# Antibody variants against a tryptophan-centred site on MftB

A tryptophan on a helix lay at the heart of this site on the bacterial mycofactocin biosynthesis chaperone MftB, among nonpolar side chains, lysines and a neighbouring strand. The binder was an antibody Fv. All structures and outcomes here reflect how a predictive model saw the interface, and none was measured in a laboratory.

Target sequence: MRSESVCLLNEGVQVRSERFGLLFYDYRGPRLYFLPTKDLIKDHFFNGKHTVSNLIEYICAKHREWPCLMVKKWLNHALDMLEGKGLIYEQSVC

Starting design: VH: EVQLVQSGAEVKKPGASVKVSCKASGYDFFMYNMHWVRQAPGQGLEWIGYINPFFGEKTYARKFQGRVTMTADTSTSTVYMELSSLRSEDTAVYYCARSDQFLPAPLDYWGQGTLVTVSS VL: DVQVTQSPSSLSASVGDRVTITCRSSQSINLLFLNNGLSWYLHKPGKAPQLLIYEVSSRASGVPDRFSGSGSGTDFTLTISSLQPEDFATYYCQQYDNFLYTFGQGTKVEIK

The two are predicted to dock like this:
């Protein structure tokens, strides 16, 4: 169940917040990825201290003009892509 | 099934504007960017730009900056491209095409095309 | 801006021939984002373009095995191992390795 999970960088991956999104560097490739997330996801989200639902709540509180269901779908799509590229993995918190 | 259905052919005079629509179905509209690409008679494909329907952000090719406007209507899952100050060399088939919003990504699904004819 | 140039502009071939089309980028692909941002499209008159190859060498869903892509740096190749009647079309390479999208001028593959 994703909403009660944290997201962590895979070994050999670094992330940095940039003006218009996140820059991922995968030392295993090497490969660079840019995710145009603006300021919605900070690089420290991937330290595992906050759940996906925490981030959804934060974004929805900051952007009340967006339906929160839309924010959830957008975020899940972003995280699915990062996981599919082998940049992150999720870990359930009990 | 992903489908992109465009509005019908247009005939315009030089100096006018044209607005072409692209209605998306079969996928989550705000999870993908919508691009516009044109092909003039006897020419190759030419990229015009794209819109991110979630953020409303647009990126236009330098050639079209100042003449093109893209908008999105999430309630109808429709993207619009408006091209102003039309000239005869703007006569072309205009296509919409989708990509993943997380760039860079290829253009995986295309609309059927809309012929825009600019003539005196 | 990145420019992309195809060679040849046109070619004539017979069913069963091996066809090779090249694409040269003015700047190295993977310079900024390392995403292999080069794709190939097929376009027939009266039809929408169709994605064949993305990320240099990945075949799009439903694309037959006879289509393959290769290359690195500035030089890329689309190969059709055994040309079929439905493959007579115009082929475009396209770079998307940055926030901009650039098409090559196209290669028309015609019946000999």
């Amino acid at each position: 169940m994703r909403s009660e999970s944290v997201c962590l960088l895979n070994e050999g991956v670094q992330v940095r917040s940039e003006r218009f999104g996140l820059l991922f560097y995968d030392y295993r490739g090497p490969r660079l990825y840019f995710l145009p997330t603006k300021d919605l996801i900070k690089d420290h989200f991937f330290n595992g201290k906050h759940t996906v639902s925490n981030l959804i709540e934060y974004i929805c509180a900051k952007h009340r003009e967006w339906p929160c269901l839309m924010v959830k779908k957008w975020l899940n799509h972003a995280l699915d892509m990062l996981e599919g590229k082998g940049l992150i993995y999720e870990q359930s918190v009990c | 099934e992903v489908q992109l259905v465009q509005s019908g052919a247009e005939v315009k005079k030089p100096g006018a504007s044209v607005k072409v629509s692209c209605k998306a179905s079969g996928y989550d509209f705000f999870m993908y960017n919508m691009h516009w690409v044109r092909q003039a008679p006897g020419q190759g494909l030419e990229w015009i730009g794209y819109i991110n329907p979630f953020f409303g952000e647009k990126t236009y090719a330098r050639k079209f900056q100042g003449r093109v406007t893209m908008t999105a209507d999430t309630s109808t899952s429709t993207v619009y491209m408006e091209l102003s100050s039309l000239r005869s060399e703007d006569t072309a088939v205009y296509y919409c095409a989708r990509s993943d919003q997380f760039l860079p990504a290829p253009l995986d699904y295309w609309g059927q095309g809309t012929l825009v004819t600019v003539s005196s | 801006d990145v420019q992309v140039t195809q060679s040849p502009s046109s070619l004539s071939a017979s069913v069963g021939d091996r066809v090779t089309i090249t694409c040269r980028s003015s700047q190295s692909i993977n310079l900024l984002f390392l995403n292999n941002g080069l794709s190939w499209y097929l376009h027939k008159p009266g039809k929408a373009p169709q994605l064949l190859i993305y990320e240099v060498s990945s075949r799009a869903s439903g694309v037959p095995d006879r289509f393959s892509g290769s290359g690195s740096g500035t030089d890329f190749t689309l190969t059709i191992s055994s040309l079929q009647p439905e493959d007579f079309a115009t082929y475009y390479c396209q770079q998307y390795d940055n926030f901009l999208y650039t098409f090559g001028q196209g290669t028309k593959v015609e019946i000999k």

Numbering is sequential along each chain. Binder residues carry the prefix VH or VL, and unprefixed residues belong to the target.

At the start, the tryptophan, Trp74, was surrounded by VH Met31, VH Phe54, VH Phe55 and VH Phe102, while CDR-L1 rested on the strand beginning at Arg31. Each variant was built from and compared with the template, meaning the best design up to that point.

## Variant 1

With VH Phe30→Ile and VL Leu34→Arg, predicted binding was weaker. In the template, VH Phe30 lay against Met70 and Lys73, while VL Leu34 touched Leu32 and Arg31 and made a backbone hydrogen bond to the latter. The variant could not be placed reliably, so its contacts were unknown. An arginine beside Arg31 may have introduced charge repulsion.

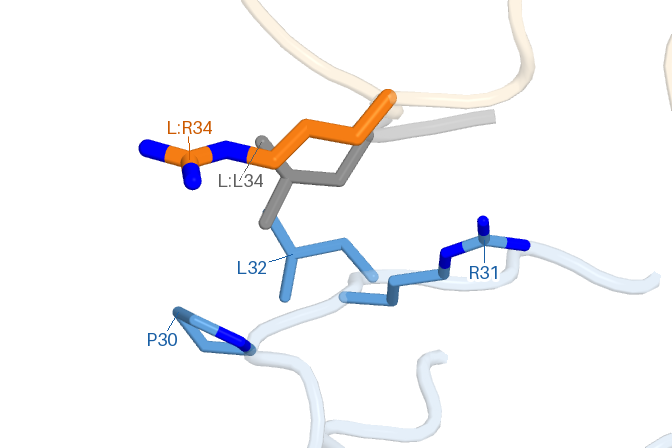
VL Leu34→Arg is shown near target Arg31 and Leu32, with the old side chain gray, the new one orange and the target residues blue. Each close-up shows one of several predicted models, with close polar atoms joined by dashes; only those that persist from model to model count as bonds in the text.

## Variant 2

The combination of VH Asp100→Lys and VL Phe33→Gly came out behind in the prediction. The aspartate had hydrogen-bonded to His77, and the phenylalanine had rested on Phe34. No dependable structure emerged, but both interactions were plausibly at risk, since a charged lysine side chain cannot accept a hydrogen bond and glycine has no side chain to pack.

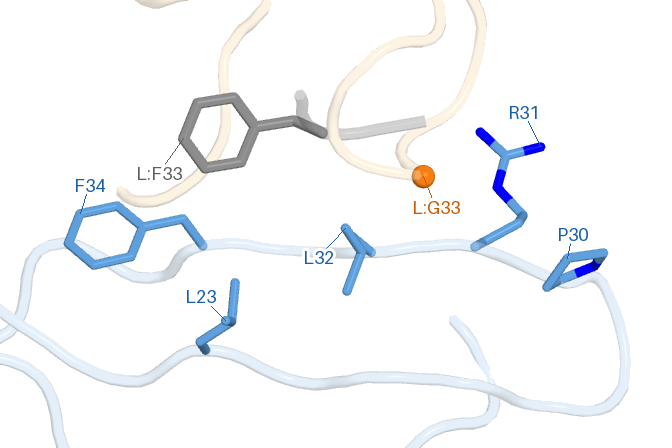
VL Phe33→Gly is overlaid on the template's pose near target Leu32 and Phe34.

## Variant 3

Together, VH Phe55→Asp and VL Phe33→Leu were predicted to be neutral, and the template was kept. VH Phe55 had covered Lys38, Leu40, Trp66 and Trp74, whereas the aspartate made only a salt bridge with Lys38. VL Leu33 preserved the contact with Phe34. Elsewhere, VL Leu34 gained a backbone hydrogen bond with Leu32 and VL Phe99 reached Pro36, while VH Phe102 left Met81. Gains and losses may have cancelled.

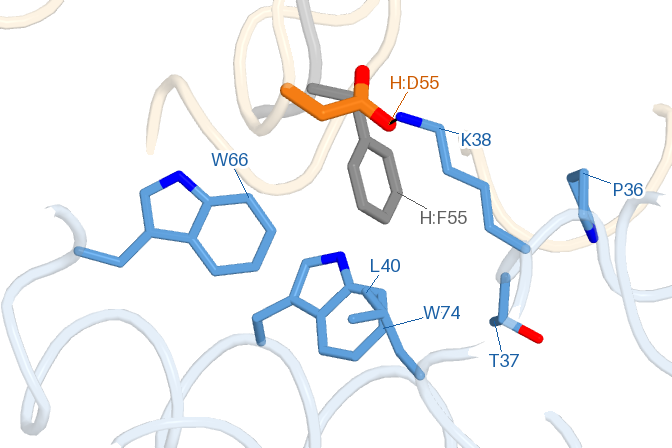
VH Phe55→Asp is shown among target Lys38, Leu40, Trp66 and Trp74.

## Variant 4

VH Phe30→Leu with VH Phe54→Tyr gave a poorer predicted binder. Both original rings had touched Met70, and VH Phe54 also met Trp66 and Trp74. The new binding mode was uncertain. Although both edits were conservative, a smaller side chain or a hydroxyl among nonpolar groups could have disturbed a close fit.

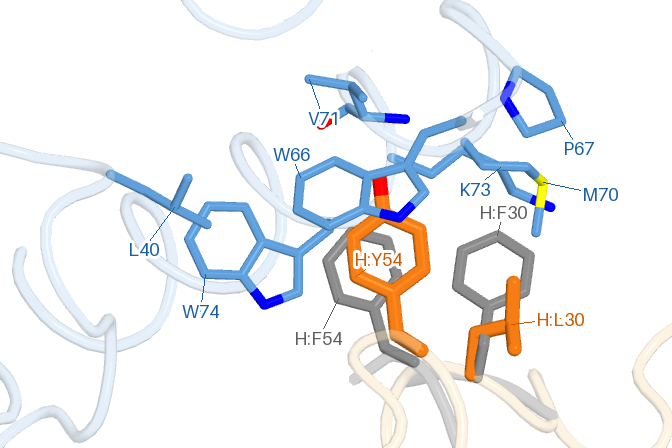
VH Phe54→Tyr and VH Phe30→Leu appear beside target Trp66, Met70, Lys73 and Trp74.

## Variant 5

After VH Phe54→Asp and VH Phe55→His, the modelled interface deteriorated. The adjacent phenylalanines had jointly covered Trp66 and Trp74. Their replacements could not be located with confidence, but polar groups pay a price for leaving water, which this largely nonpolar patch probably could not repay.

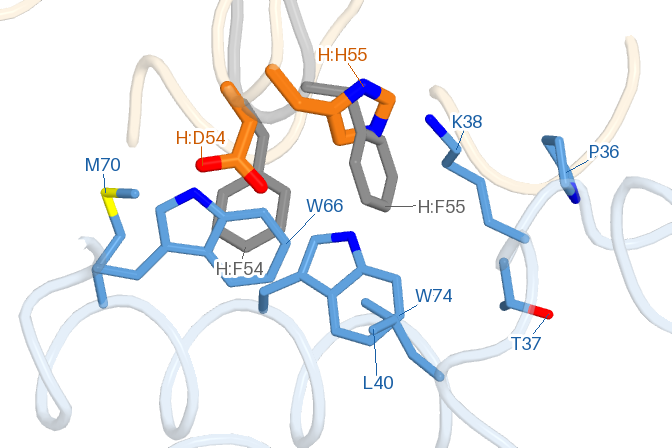
VH Phe55→His and VH Phe54→Asp are overlaid on the template's pose near target Leu40, Trp66 and Trp74.

## Variant 6

VH Phe55→Tyr and VH Glu57→Tyr left predicted binding about the same and were not retained. VH Tyr55 lost Trp66 but kept Lys38, Leu40 and Trp74, and it hydrogen-bonded to the backbone of Thr37. VH Tyr57 gave up the salt bridge with Lys38 and merely grazed Pro36, while VL Leu34 lost its packing against Arg31. The new hydrogen bond may have offset these losses.

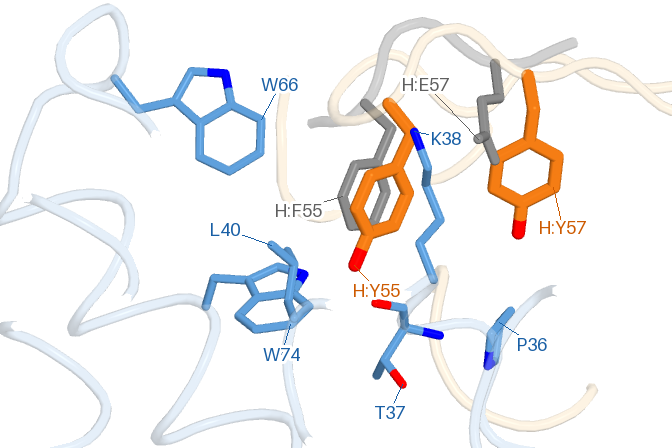
VH Phe55→Tyr and VH Glu57→Tyr are shown by target Pro36, Thr37 and Lys38.

## Variant 7

The pair VH Tyr32→Ser and VH Asp100→Thr was predicted to be deleterious. Both original residues had met His77, the tyrosine glancingly and the aspartate through a hydrogen bond. Threonine may have been a poorer partner for the histidine than a carboxylate, although the complex was too uncertain to show this.

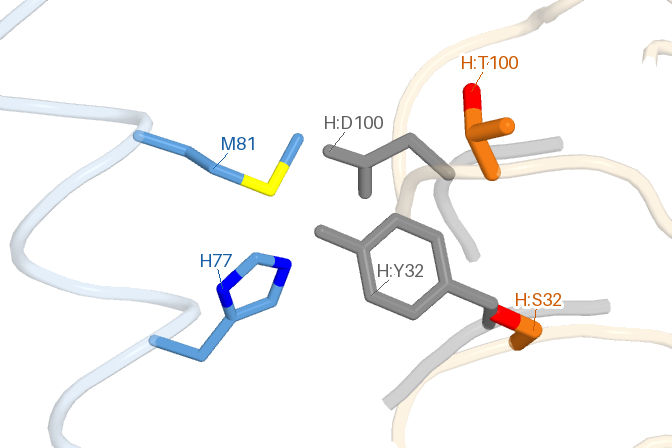
VH Asp100→Thr and VH Tyr32→Ser appear with target His77 and Met81.

## Variant 8

With VH Met31→Leu and VL Phe33→Leu, predicted binding was far stronger, and this variant became the template. VH Leu31 kept the methionine's contacts with Trp74 and His77 but dropped Lys73. VL Leu33 only brushed Leu32 and Phe34, while its neighbour VL Leu34 gained a backbone-to-backbone hydrogen bond with Leu32, as in variant 3.

Leucine has fewer rotatable bonds than methionine and may have cost less to immobilize against the helix. Removing the VL ring may also have let CDR-L1 settle against the strand. Neither edit was tested alone, so the credit could not be divided.

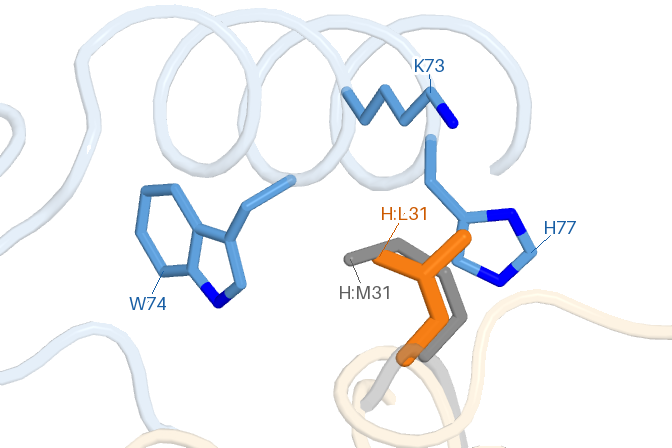
VH Met31→Leu is shown against target Lys73, Trp74 and His77.

## Variant 9

VH Glu57→Asp with VH Asp100→Leu came out far behind the new template in the prediction. Shorter by one methylene, VH Asp57 scarcely reached Lys38 and formed no salt bridge. VH Leu100 touched His77 but lacked the aspartate's hydrogen bond and its contact with Met81. Packing on Lys73 and Met70 also thinned, and VH Gln101 lost a hydrogen bond to Trp74, suggesting that the polar pairings had helped to seat neighbouring residues.

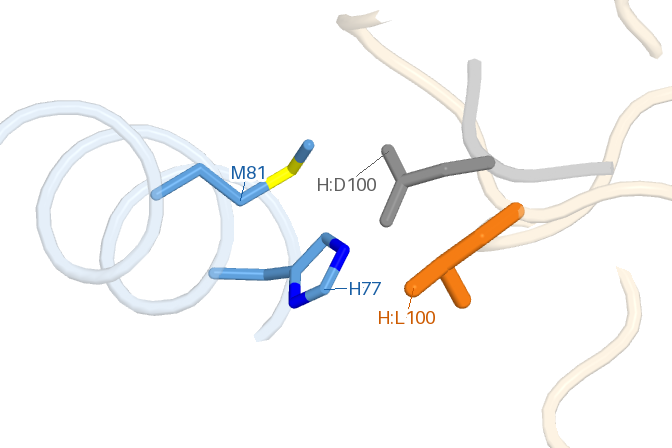
VH Asp100→Leu is shown beside target His77 and Met81.

## Variant 10

VH Leu31→Asn and VH Phe54→Ile produced a much poorer predicted binder. The asparagine retained His77 but lost Trp74, and the isoleucine retained both tryptophans but lost Met70. Contacts with Lys73 and Met81 also disappeared, as did the backbone bond between VL Leu34 and Leu32. A polar amide and a shorter, branched side chain probably covered the helix less well.

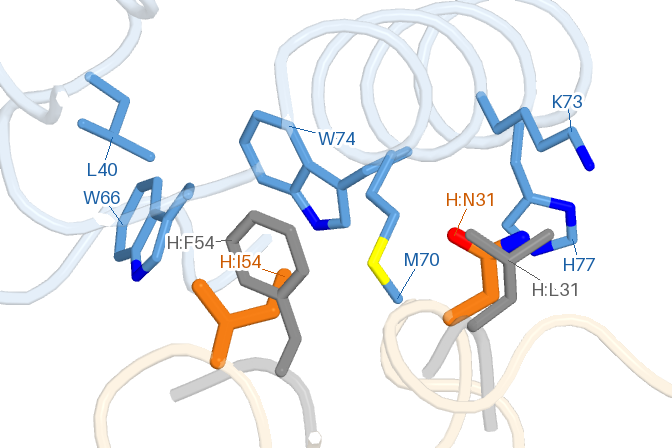
VH Phe54→Ile and VH Leu31→Asn appear near target Trp66, Met70, Trp74 and His77.

## Variant 11

Under VH Tyr32→Ser and VH Phe55→Asp, the modelled interface deteriorated sharply. The serine lost a marginal contact with His77, and the aspartate again exchanged broad packing for a salt bridge with Lys38. That exchange had been tolerated in variant 3, where VL Leu34 gained its backbone bond with Leu32, but here the bond was lost. Compensation may have been missing, or VH Tyr32 may have mattered more than its contacts implied.

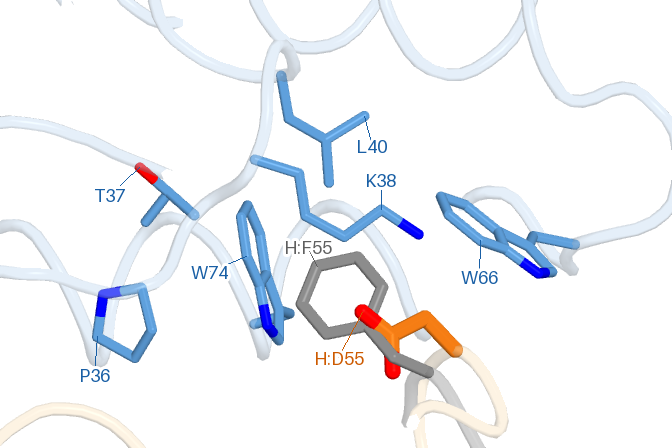
VH Phe55→Asp is shown with target Thr37, Lys38, Leu40, Trp66 and Trp74.

## Variant 12

Combined, VH Leu31→Gln and VH Phe54→Lys were predicted to be strongly deleterious. Both template residues had pressed against Trp74, and the variant had no trustworthy docked structure. As in variant 10, a likely cause was poorer nonpolar cover for the indole, now compounded by a positive charge.

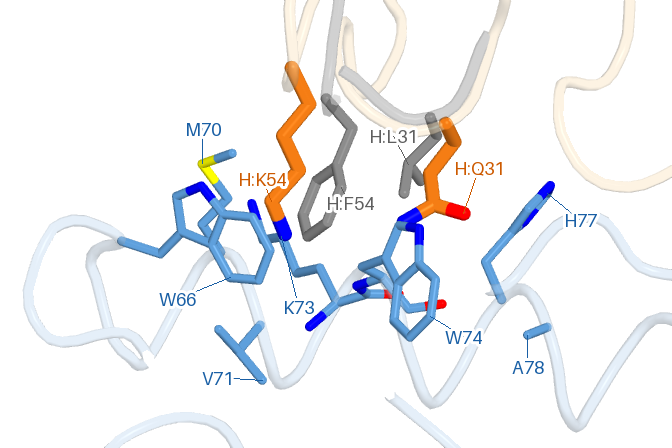
VH Phe54→Lys and VH Leu31→Gln are overlaid on the template's pose near target Trp66, Trp74 and His77.

## Variant 13

VH Leu31→Trp and the reversion VL Leu33→Phe weakened predicted binding. The tryptophan reached Lys73 as well as Trp74 and His77, and the restored phenylalanine lay on Leu32, but the binder shifted on the target. CDR-H3 gained contacts with Tyr33, Phe34 and Pro36 while losing Ala78 and the hydrogen bond to Trp74, and VH Phe30 left Lys73. The added bulk may have displaced the binder from a better fit.

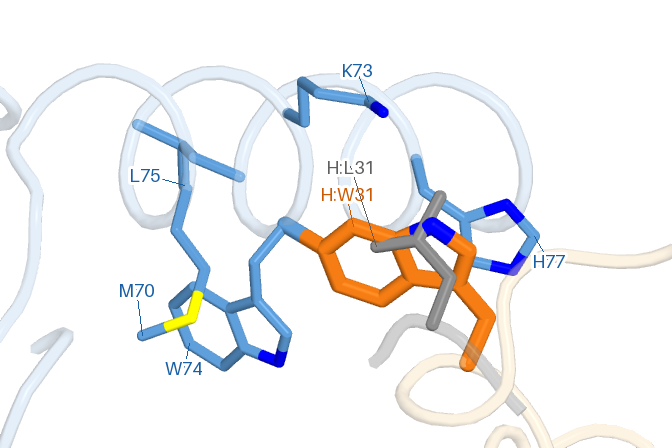
VH Leu31→Trp is shown against target Lys73, Trp74 and His77.

## Variant 14

VH Phe54→Trp with VH Leu103→Glu came out ahead in the prediction, and both edits entered the template. The larger ring added Val71 to Trp66, Met70 and Trp74. VH Leu103 had touched Tyr33, Met81 and Lys85, whereas the glutamate kept only Met81, though its charge may have suited the nearby lysine.

VH Phe102 gained Pro36 and a backbone hydrogen bond to Tyr33, and VL Leu32 paired its backbone with that of target Leu32. These additions may have outweighed packing lost at Thr37, Met81 and Leu32.

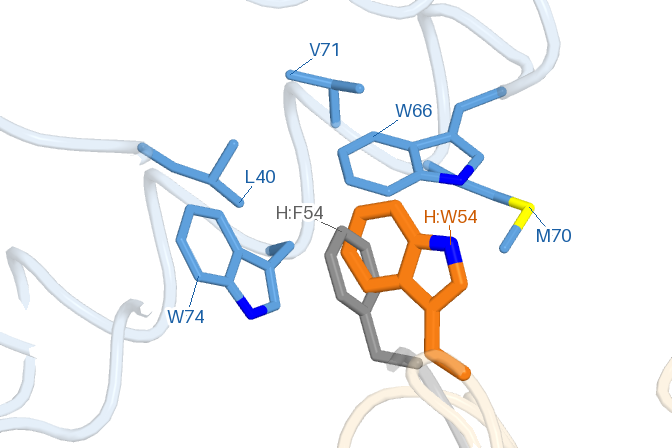
VH Phe54→Trp is shown among target Trp66, Met70, Val71 and Trp74.

## Variant 15

With VH Asp100→Tyr and VH Phe102→Leu, predicted binding was much weaker. The tyrosine only skimmed His77, without a hydrogen bond. The leucine held Leu35, His77, Ala78 and Met81 but lost Pro36, Trp74 and the backbone bond to Tyr33. VH Trp54 also slipped off Val71 and Trp74. A phenyl ring seemed better able to span strand and helix, although either edit could have driven the decline.

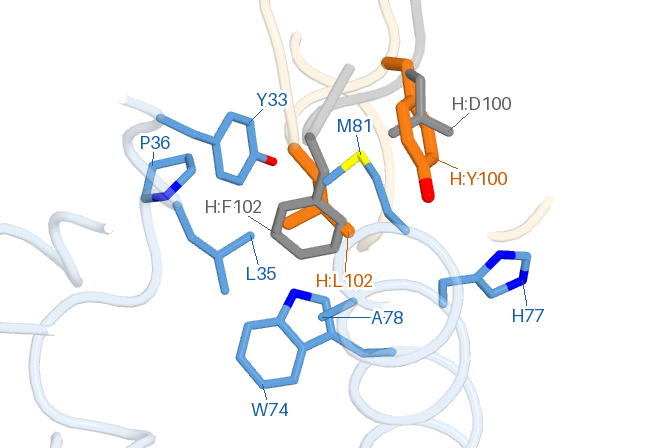
VH Phe102→Leu and VH Asp100→Tyr appear with target Leu35, Trp74, His77 and Met81.

## Variant 16

VL Leu33→Gly and VL Leu34→Asn made a far poorer predicted binder. The leucines had covered Arg31, Leu32 and Tyr33, whereas their replacements hardly engaged the strand. VL Leu32 and VL position 34 lost their backbone bonds with target Leu32, and VL Asn35 lost its bond to the backbone of Phe34. The nonpolar side chains had probably held the loop where these hydrogen bonds could form.

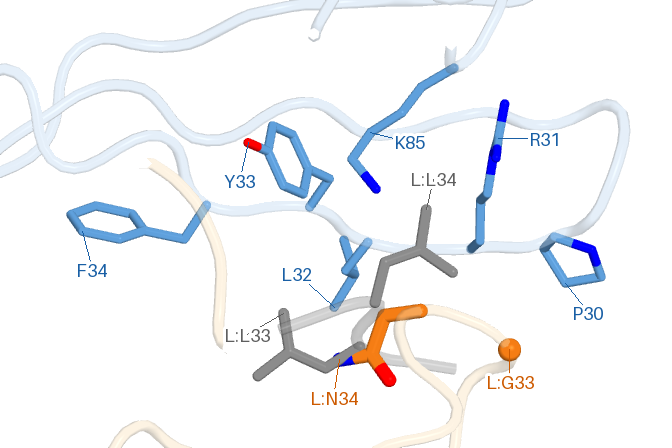
VL Leu34→Asn and VL Leu33→Gly are shown along target Arg31, Leu32, Tyr33 and Phe34.

## Variant 17

After the reversion VH Trp54→Phe and the edit VL Phe99→Asp, the modelled interface improved, and both were carried forward. VH Phe54 gave up Val71 but kept Trp66, Met70 and Trp74, while VH Phe55 and VH Glu57 regained packing on Thr37 and Lys38, respectively. VL position 99 had no persistent target contact before or after, so the contacts explained the gain only in part. The larger ring was evidently dispensable.

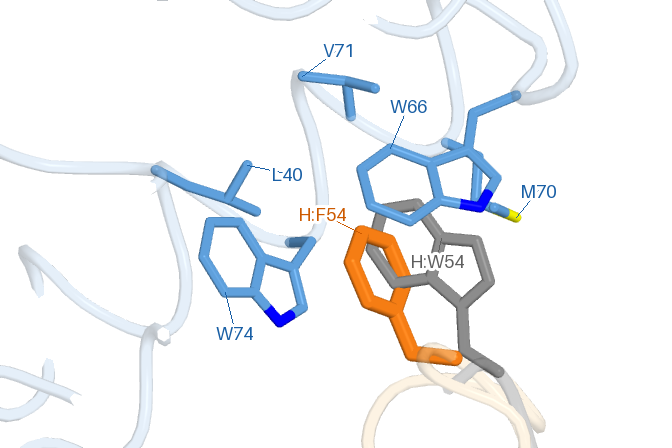
VH Trp54→Phe is shown among target Trp66, Met70, Val71 and Trp74.

## Variant 18

VH Leu31→Ile with VH Phe55→Val came out behind in the prediction. The isoleucine kept Trp74 and His77 and added Lys73. The valine reached only Trp66, abandoning Thr37, Lys38, Leu40 and Trp74. That lost coverage seemed the likelier cause, although the edits were not separated.

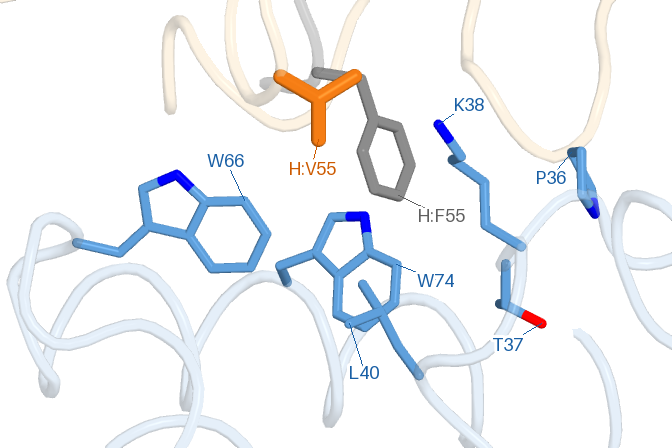
VH Phe55→Val is shown near target Thr37, Lys38, Leu40, Trp66 and Trp74.

## The final design

Variant 17 was the best of the series and a far better predicted binder than the start, with a confidently modelled interface. It carried VH Met31→Leu, VH Leu103→Glu, VL Phe33→Leu and VL Phe99→Asp.

Final sequence: VH: EVQLVQSGAEVKKPGASVKVSCKASGYDFFLYNMHWVRQAPGQGLEWIGYINPFFGEKTYARKFQGRVTMTADTSTSTVYMELSSLRSEDTAVYYCARSDQFEPAPLDYWGQGTLVTVSS VL: DVQVTQSPSSLSASVGDRVTITCRSSQSINLLLLNNGLSWYLHKPGKAPQLLIYEVSSRASGVPDRFSGSGSGTDFTLTISSLQPEDFATYYCQQYDNDLYTFGQGTKVEIK

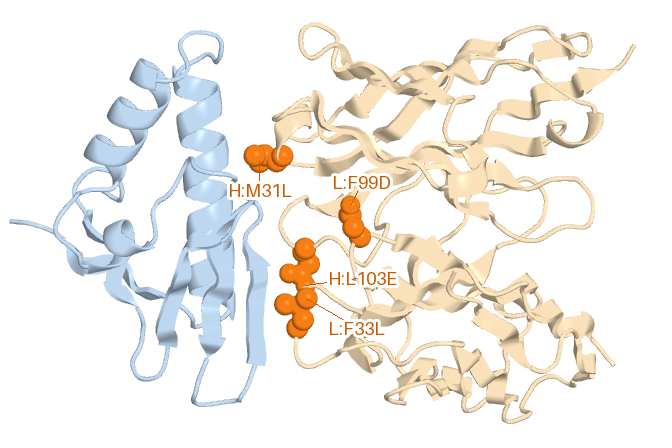
The final complex is shown with the target pale blue, the binder pale orange and the side chains that differ from the start as orange spheres.

## What MftB asked of a binder

The predictions favored well-fitted nonpolar cover for Trp74: leucine at VH 31, phenylalanine or tryptophan at VH 54, an aromatic ring at VH 55, and phenylalanines at VH 30 and VH 102.

Around this core they favored acidic side chains. In the final model, VH Asp28, VH Glu57 and VH Glu103 formed salt bridges with Lys73, Lys38 and Lys85, respectively, while VH Asp100 hydrogen-bonded to His77. Along the strand they favored leucines at VL 33 and VL 34, with CDR-L1 hydrogen-bonded to the target's backbone.

Because edits came in pairs, the preference at any one position remained an inference. On that evidence, the changes to avoid were polar or oversized residues at VH 31, charges at VH 54, small aliphatic replacements for the core rings, substitution of VH Asp100, and loss of the nonpolar CDR-L1 side chains that lay along the strand.